The target is the ST13 protein from Enterobacteriaceae.

Target sequence: MKMKKIILSIILISNSCYASDCFEITGKAYNIDPLILKAIAWNESKNKNGIKSKINKNGTYDIGIMQINSSHLDLLSKFNISEDDLLNDACINISVAGYILASNIKSRGNTWDAVGAYNAGYFNTPNAVELRRQYAMKIYKTYTKLKNNEQIID

Starting binder: MLTPEEREVWEEIVRLVGPDPERALRAFRDASLFGSGGRRRAGKSEEEIEREYRAEYGPEIAELLRRFRRLRRERR

Co-folded model of the target and the binder:
């Protein structure tokens, strides 16, 4: 059980040490299992801060450890949260992801459907429904490994 | 990592904030020493900061936010 955590911990300590506390804090605030948030971070950025995606076909891009979509920037400006905050402050980025996921849970009534909507949004086209399902399954696989204290090796 | 004292204060903030996602996000912003929270406090006296947080969150959360920031600063 005390396996390859040392190698992963070294990487996390150098780039995302404070992010671990922020997953717990955010999960408690929004009543979301923090392991779901951790699973999203692994799948979106491999827990790396400071990551910005290439431009999507609709002209948006994704920002930071949780890959927050740039379409949220107008709303976030009302909280005085800037693109630079999302890019460089893992804790704010995780907090915003929790806010988005909590809002999705409220509107969709189901946690894993809300996780799917994190990636594919709310559209009810057949393609969007399938993308939400595929994303939720990917996050669920990572989540179960985390819940069972299994290493996520990439 | 949070110390036990920091975690205790933070958990009380979370309890008092309640289920409103926007209120929780504002509290996370103002709990940070730097970034958005730091920018909102920059150039203000402690009395001014306390007055603003009491107006926004009420006296209990404002006190806990002040205590949380102090605990975080003392570790640095």
């Amino acid at each position: 059980m005390k396996m390859k955590k040392i190698i992963l911990s070294i990487i996390l300590i150098s780039n995302s040490c404070y992010a671990s506390d922020c997953f717990e804090i955010t999960g408690k605030a929004y009543n979301i299992d923090p392991l779901i948030l951790k699973a999203i971070a692994w799948n979106e950025s491999k827990n790396k801060n400071g990551i910005k995606s290439k431009i999507n076909k609709n002209g948006t891009y994704d920002i930071g450890i949780m890959q927050i979509n740039s379409s949220h920037l107008d709303l976030l400006s009302k909280f005085n949260i800037s693109e630079d905050d999302l890019l460089n402050d893992a804790c704010i980025n995780i907090s915003v992801a929790g806010y988005i996921l909590a809002s999705n849970i409220k509107s969709r009534g189901n946690t894993w459907d809300a996780v799917g909507a994190y990636n594919a949004g709310y559209f009810n086209t057949p393609n969007a429904v399938e993308l939400r399902r595929q994303y939720a399954m990917k996050i669920y696989k990572t989540y179960t490994k985390l819940k069972n204290n299994e290493q996520i090796i990439d | 990592m949070l110390t036990p004292e920091e975690r205790e204060v933070w958990e009380e903030i979370v309890r008092l904030v309640g289920p409103d996602p926007e209120r929780a996000l504002r509290a996370f912003r103002d709990a940070s020493l730097f970034g958005s929270g730091g920018r909102r406090r920059a150039g203000k006296s402690e009395e001014e900061i306390e007055r603003e947080y009491r107006a926004e969150y009420g006296p209990e959360i404002a006190e806990l936010l002040r205590r949380f920031r102090r605990l975080r600063r003392e570790r640095r």

Every structure and effect described here is computed, and no binding was measured.

Binder F28 lies against target I25, A29, Y30 and S95, while S36 hydrogen-bonds to the target's N80 backbone. What does F28Y/S36Y do?

Prediction: The mutant scores below the starting binder. The binder shifts, Y28 keeps only target I25 and S95, and Y36 finds no steady partner. Either larger side chain may be responsible.

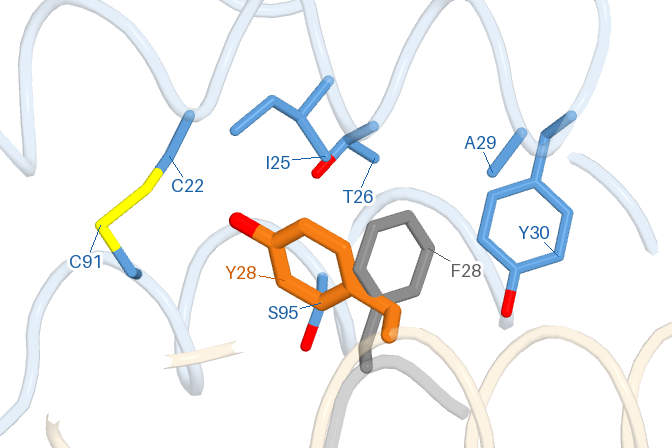
F28Y near target I25, Y30 and S95, with the old side chain gray, the new one orange and target residues blue. Each close-up shows one of several predicted models, with close polar atoms joined by dashes; the discussion ignores those that don't recur across predictions.

Binder L2 touches target D21, and P21 rests on target Y30 and Y99. How does L2E/P21A fare?

Prediction: Computed binding goes down sharply, with no reliable placement of the binder. Glutamate may repel target D21, and alanine offers the tyrosines less surface.

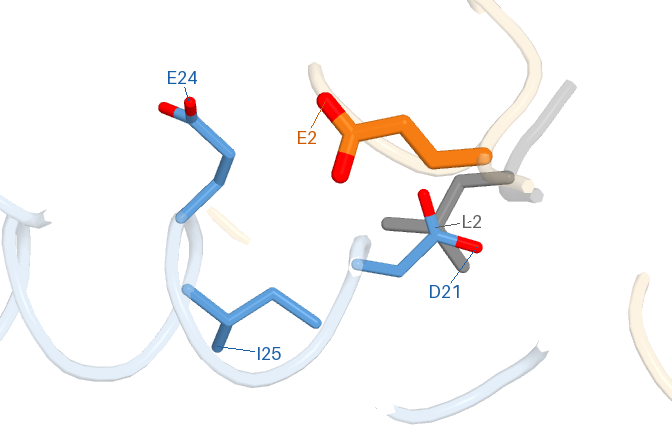
L2E overlaid on the parent pose, near target D21, E24 and I25.

L2Y/P21E/E22Y changes the same positions plus binder E22, which lies against target F79 and Y99. What follows?

Prediction: The combination is strongly deleterious, and its binding mode is uncertain. A charge replacing proline beside aromatic rings could be costly, but no mutation is isolated.

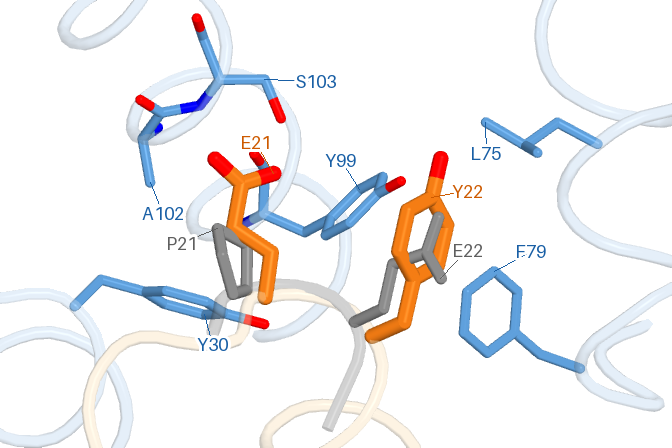
P21E/E22Y overlaid on the parent pose, near target Y30, F79 and Y99.

Binder R39 forms a salt bridge with target D85 and a hydrogen bond to the target's N80 backbone. What is the effect of R39Y?

Prediction: Predicted affinity is lower, and the model cannot settle on a pose. Tyrosine cannot form the salt bridge, and its rigid ring may suit this polar edge poorly.

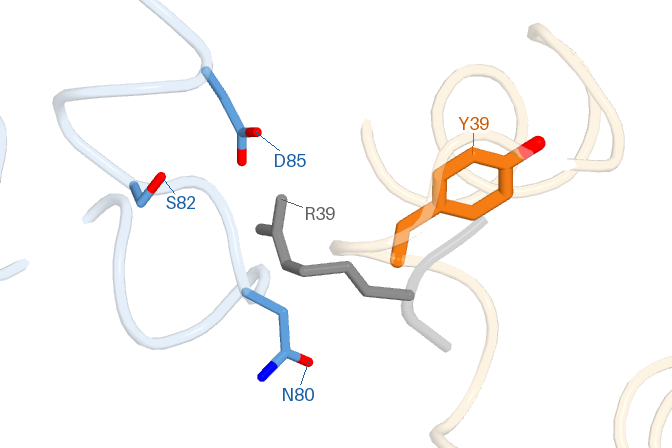
R39Y overlaid on the parent pose, near target N80, S82 and D85.

Binder L25 nestles among target F79, I81, S95, V96 and Y99, and R26 leans on that same F79. How does L25M/R26E compare?

Prediction: It scores far below the parent sequence, without a dependable pose. The largely hydrophobic pocket may prefer branched leucine, or F79 may need the arginine.

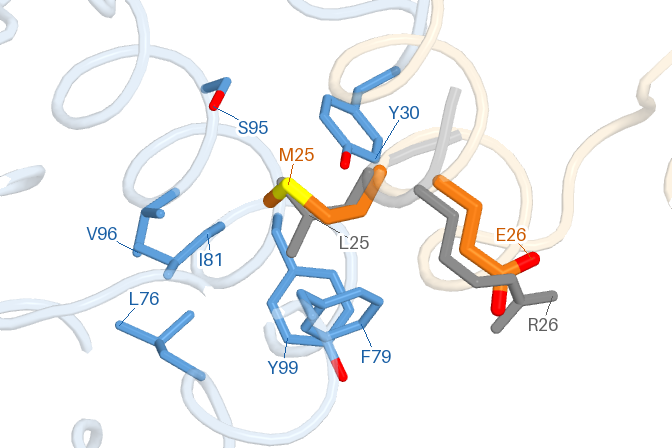
L25M/R26E near target F79, I81, V96 and Y99.

Binder E11, in the first helix, pairs with target K28, whereas F68 has no steady target contact. What happens with E11F/F68Y?

Prediction: Computed binding goes up, and this mutant becomes the parent sequence. F11 covers target E24, I25 and K28, while binder R41 replaces R39 as the partner of target D85. Burying nonpolar surface plausibly outweighs an exposed salt bridge, although Y68, still off the interface, may contribute.

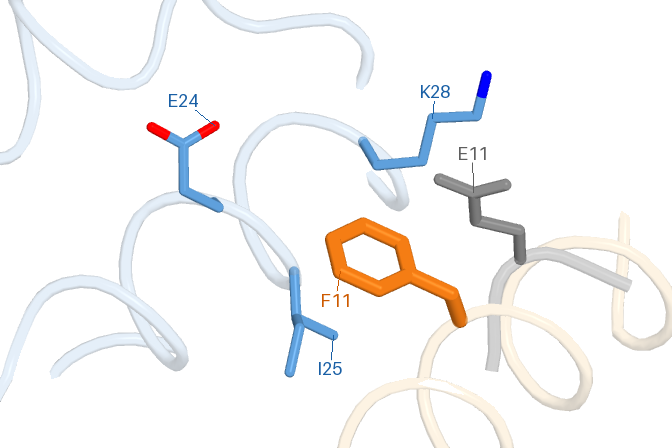
E11F near target E24, I25 and K28.

Binder M1 grazes target C17, Y18 and D21, V14 meets target K28 and A29, and F28 contacts target I25, T26, A29 and S95. What does M1F/V14L/F28Y do?

Prediction: The mutant scores below the parent sequence. F1 gains target S14 and firmer contact with C17, but L14 loses target K28, and Y28 trades target T26 and A29 for C91 and I92. Both F28Y mutants fall back, hinting that the hydroxyl fits poorly.

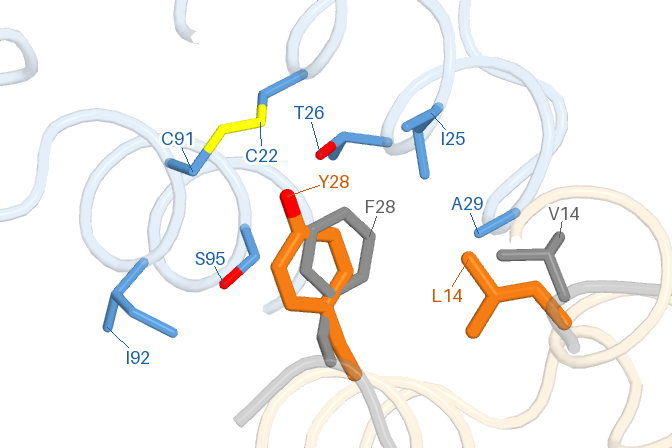
F28Y/V14L near target I25, A29, C91 and S95.

L2K/E22I/A24I alters the binder's contacts with target D21, with F79 and Y99, and with Y30, respectively. What is the result?

Prediction: Predicted affinity is much lower, and the placement is unreliable. Isoleucine might crowd target Y30 where alanine fitted, though the other mutations could equally be responsible.

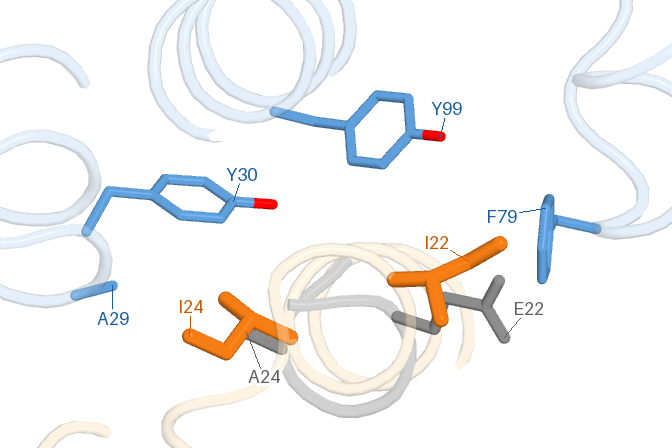
E22I/A24I near target Y30, F79 and Y99.

L25Y/R26H puts rings in place of the binder's pocket-filling leucine and the arginine beside target F79. How does it score?

Prediction: It falls far below the parent sequence, and no convincing complex emerges. Tyrosine may overfill the pocket, and histidine lacks arginine's reach.

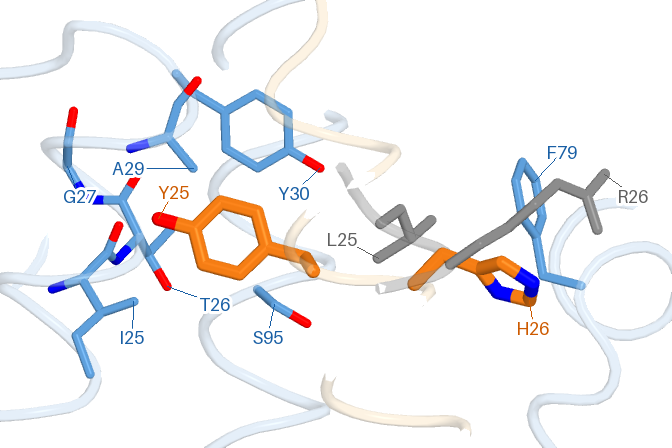
L25Y/R26H overlaid on the parent pose, near target Y30, F79 and S95.

Binder R7 and R41 form salt bridges with target D21 and D85, respectively, and M1 brushes target C17, Y18 and D21. What about M1E/R7Q/R41K?

Prediction: Computed binding goes down steeply and the binder moves. Both salt bridges vanish, although binder R39 picks up target D85. Removing a positive charge and adding a negative one near target D21 probably hurts.

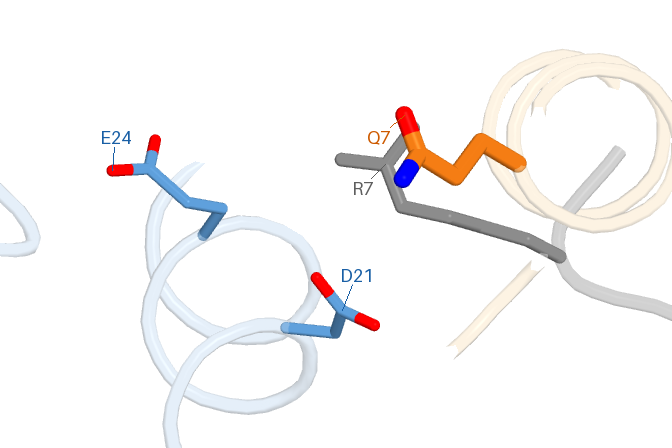
R7Q near target D21 and E24.

Binder V14 touches target K28 and A29, A24 touches target Y30, and R54 has no steady partner. What does V14A/A24S/R54I do?

Prediction: These mutations are strongly deleterious together. A14 and S24 keep the same partners, but binder S32 and L33 leave target I92. The contacts do not readily explain so large a drop.

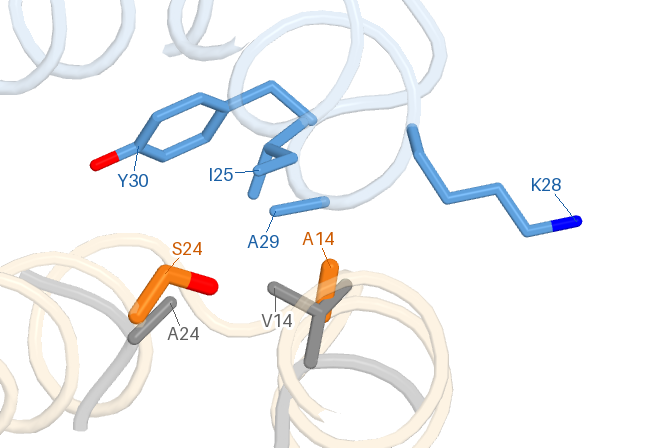
V14A/A24S near target K28, A29 and Y30.

Binder R29 hydrogen-bonds to the target's F79 backbone and lies along F79 and I81. V14Y/E22M/R29M replaces it, along with the residues facing target A29 and Y99. What follows?

Prediction: The mutant scores far below the parent sequence, with its pose unresolved. Methionine's side chain cannot donate that hydrogen bond, and Y14 may be too bulky.

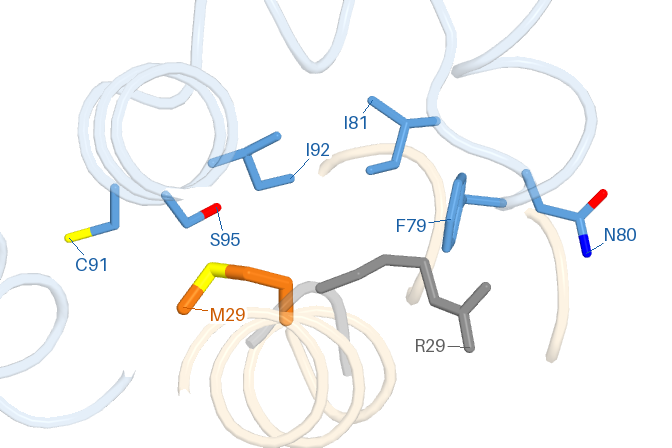
R29M overlaid on the parent pose, near target F79, N80 and I81.

Binder R26 contacts only target F79. What does R26L do alone?

Prediction: Predicted affinity is far lower, and the binder has no well-defined position. Arginine may offer the ring a cation–π interaction, which would also fit the losses in mutants carrying glutamate or histidine here.

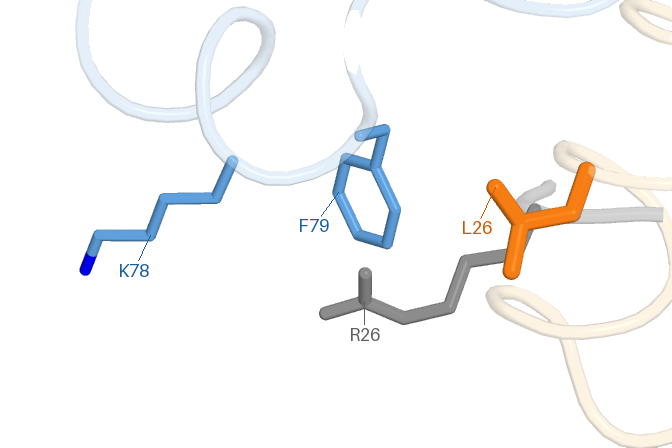
R26L near target K78 and F79.

Binder E22 spans target F79 and Y99. How does E22I fare alone?

Prediction: Computed binding goes down markedly. I22 keeps target F79 but loses Y99. Glutamate's combination of length and polarity may suit the tyrosine, since mutants with hydrophobic or aromatic replacements all score poorly.

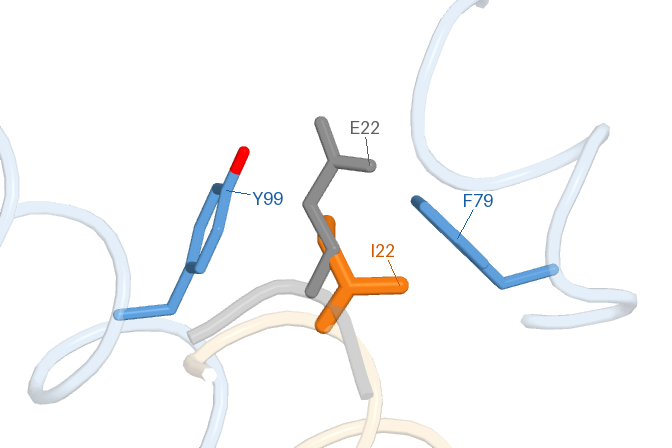
E22I near target F79 and Y99.

Binder A27, in the second helix, makes no steady target contact. What is the effect of A27V?

Prediction: The mutation is beneficial and joins the parent sequence. V27 also stays off the target, but binder F28 gains target Y30, and R7 gains a salt bridge with target E24, while some other contacts lapse. The effect is presumably indirect, perhaps through packing within the binder.

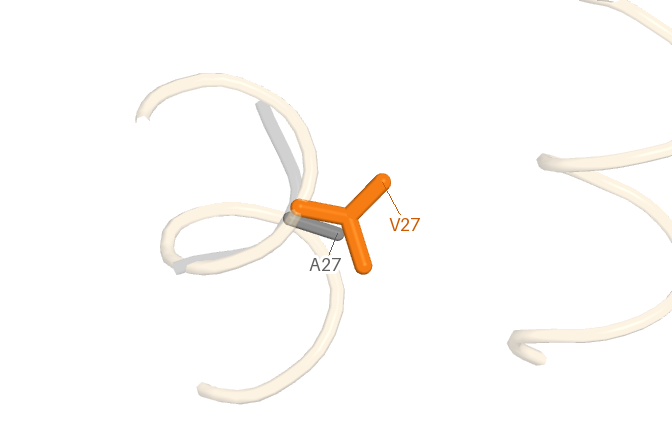
A27V, with no target residue close enough to draw.

Binder V14 meets target K28 and A29, R39 again bonds to target N80 and D85, and E50 has no steady partner. What does V14I/R39Q/E50Q do?

Prediction: The mutant scores above the parent sequence and replaces it. I14 adds target I25, plausibly by extending valine's branched shape. Neither glutamine holds the target, but binder S36 gains a hydrogen bond to target D85, so R39's salt bridge seems dispensable here. No single mutation can take the credit.

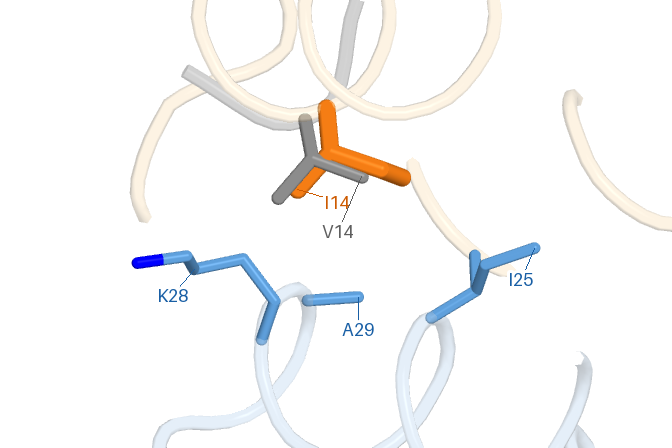
V14I near target I25, K28 and A29.

Binder R40, in the third helix, only skims target N80. How does R40N compare?

Prediction: Predicted affinity is much lower. N40 has no steady partner, the binder shifts, F11 leaves target E24 and I25, and R7 loses its salt bridge with target D21. The arginine's faint contact does not explain this distant disruption.

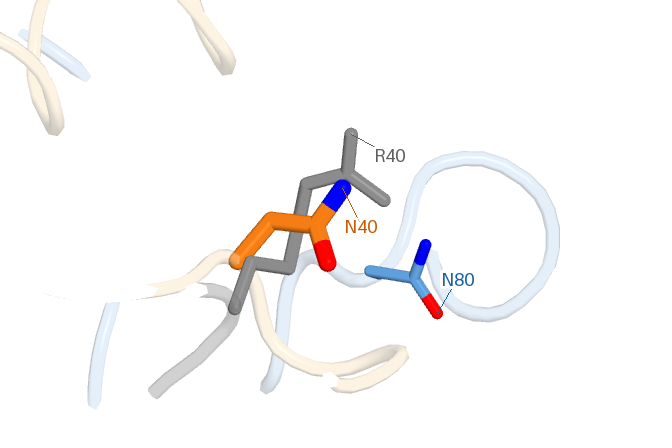
R40N near target N80.

Binder M1 lightly touches target S14, C17, Y18 and D21. What happens with M1R?

Prediction: Computed binding goes down. R1 settles against target C17 without forming a salt bridge to D21, and the cause of the loss is unclear.

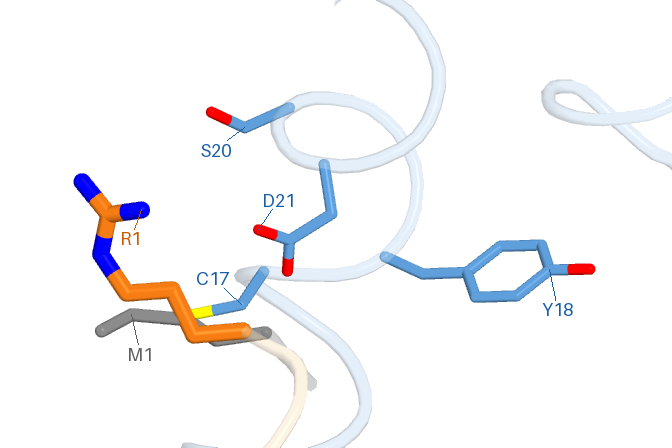
M1R near target C17, Y18 and D21.

The best design carries E11F/V14I/A27V/R39Q/E50Q/F68Y. It scores far above the starting binder, and its interface is modelled with confidence.

Final binder: MLTPEEREVWFEIIRLVGPDPERALRVFRDASLFGSGGQRRAGKSEEEIQREYRAEYGPEIAELLRRYRRLRRERR

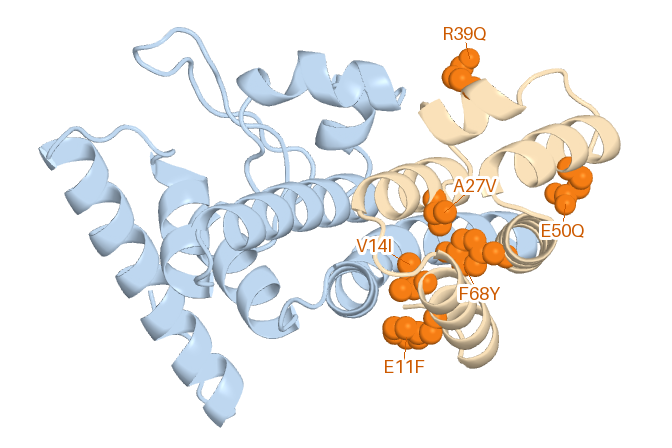
The final complex, with the target pale blue, the binder pale orange and mutated side chains as orange spheres.

The predictions favor a binder whose second helix covers the target's hydrophobic and aromatic patch. Binder L25 fills the pocket around target F79, I81, V96 and Y99, F28 meets target I25 and S95, and compact P21 and A24 sit against target Y30. Long polar side chains are preferred around target F79, namely binder E22, R26 and R29, with the clearest evidence for E22 and R26.

On the first helix, the predictions favor aromatic F11 and branched I14 over target I25 and K28, with R7 supplying a positive charge for target D21 and L2 lying alongside. At the polar edge, small hydrogen-bonding side chains, binder S32 and S36, serve target D89, N80 and D85. Binder V27 and R40 are worth keeping despite little direct contact.

The models argue against hydrophobic replacements at binder positions 22 and 26, tyrosine at 39 and arginine at 1. Less certainly, because the mutations came in combination, they also disfavor tyrosine at 25 or 28, replacing P21, and negative charge near target D21.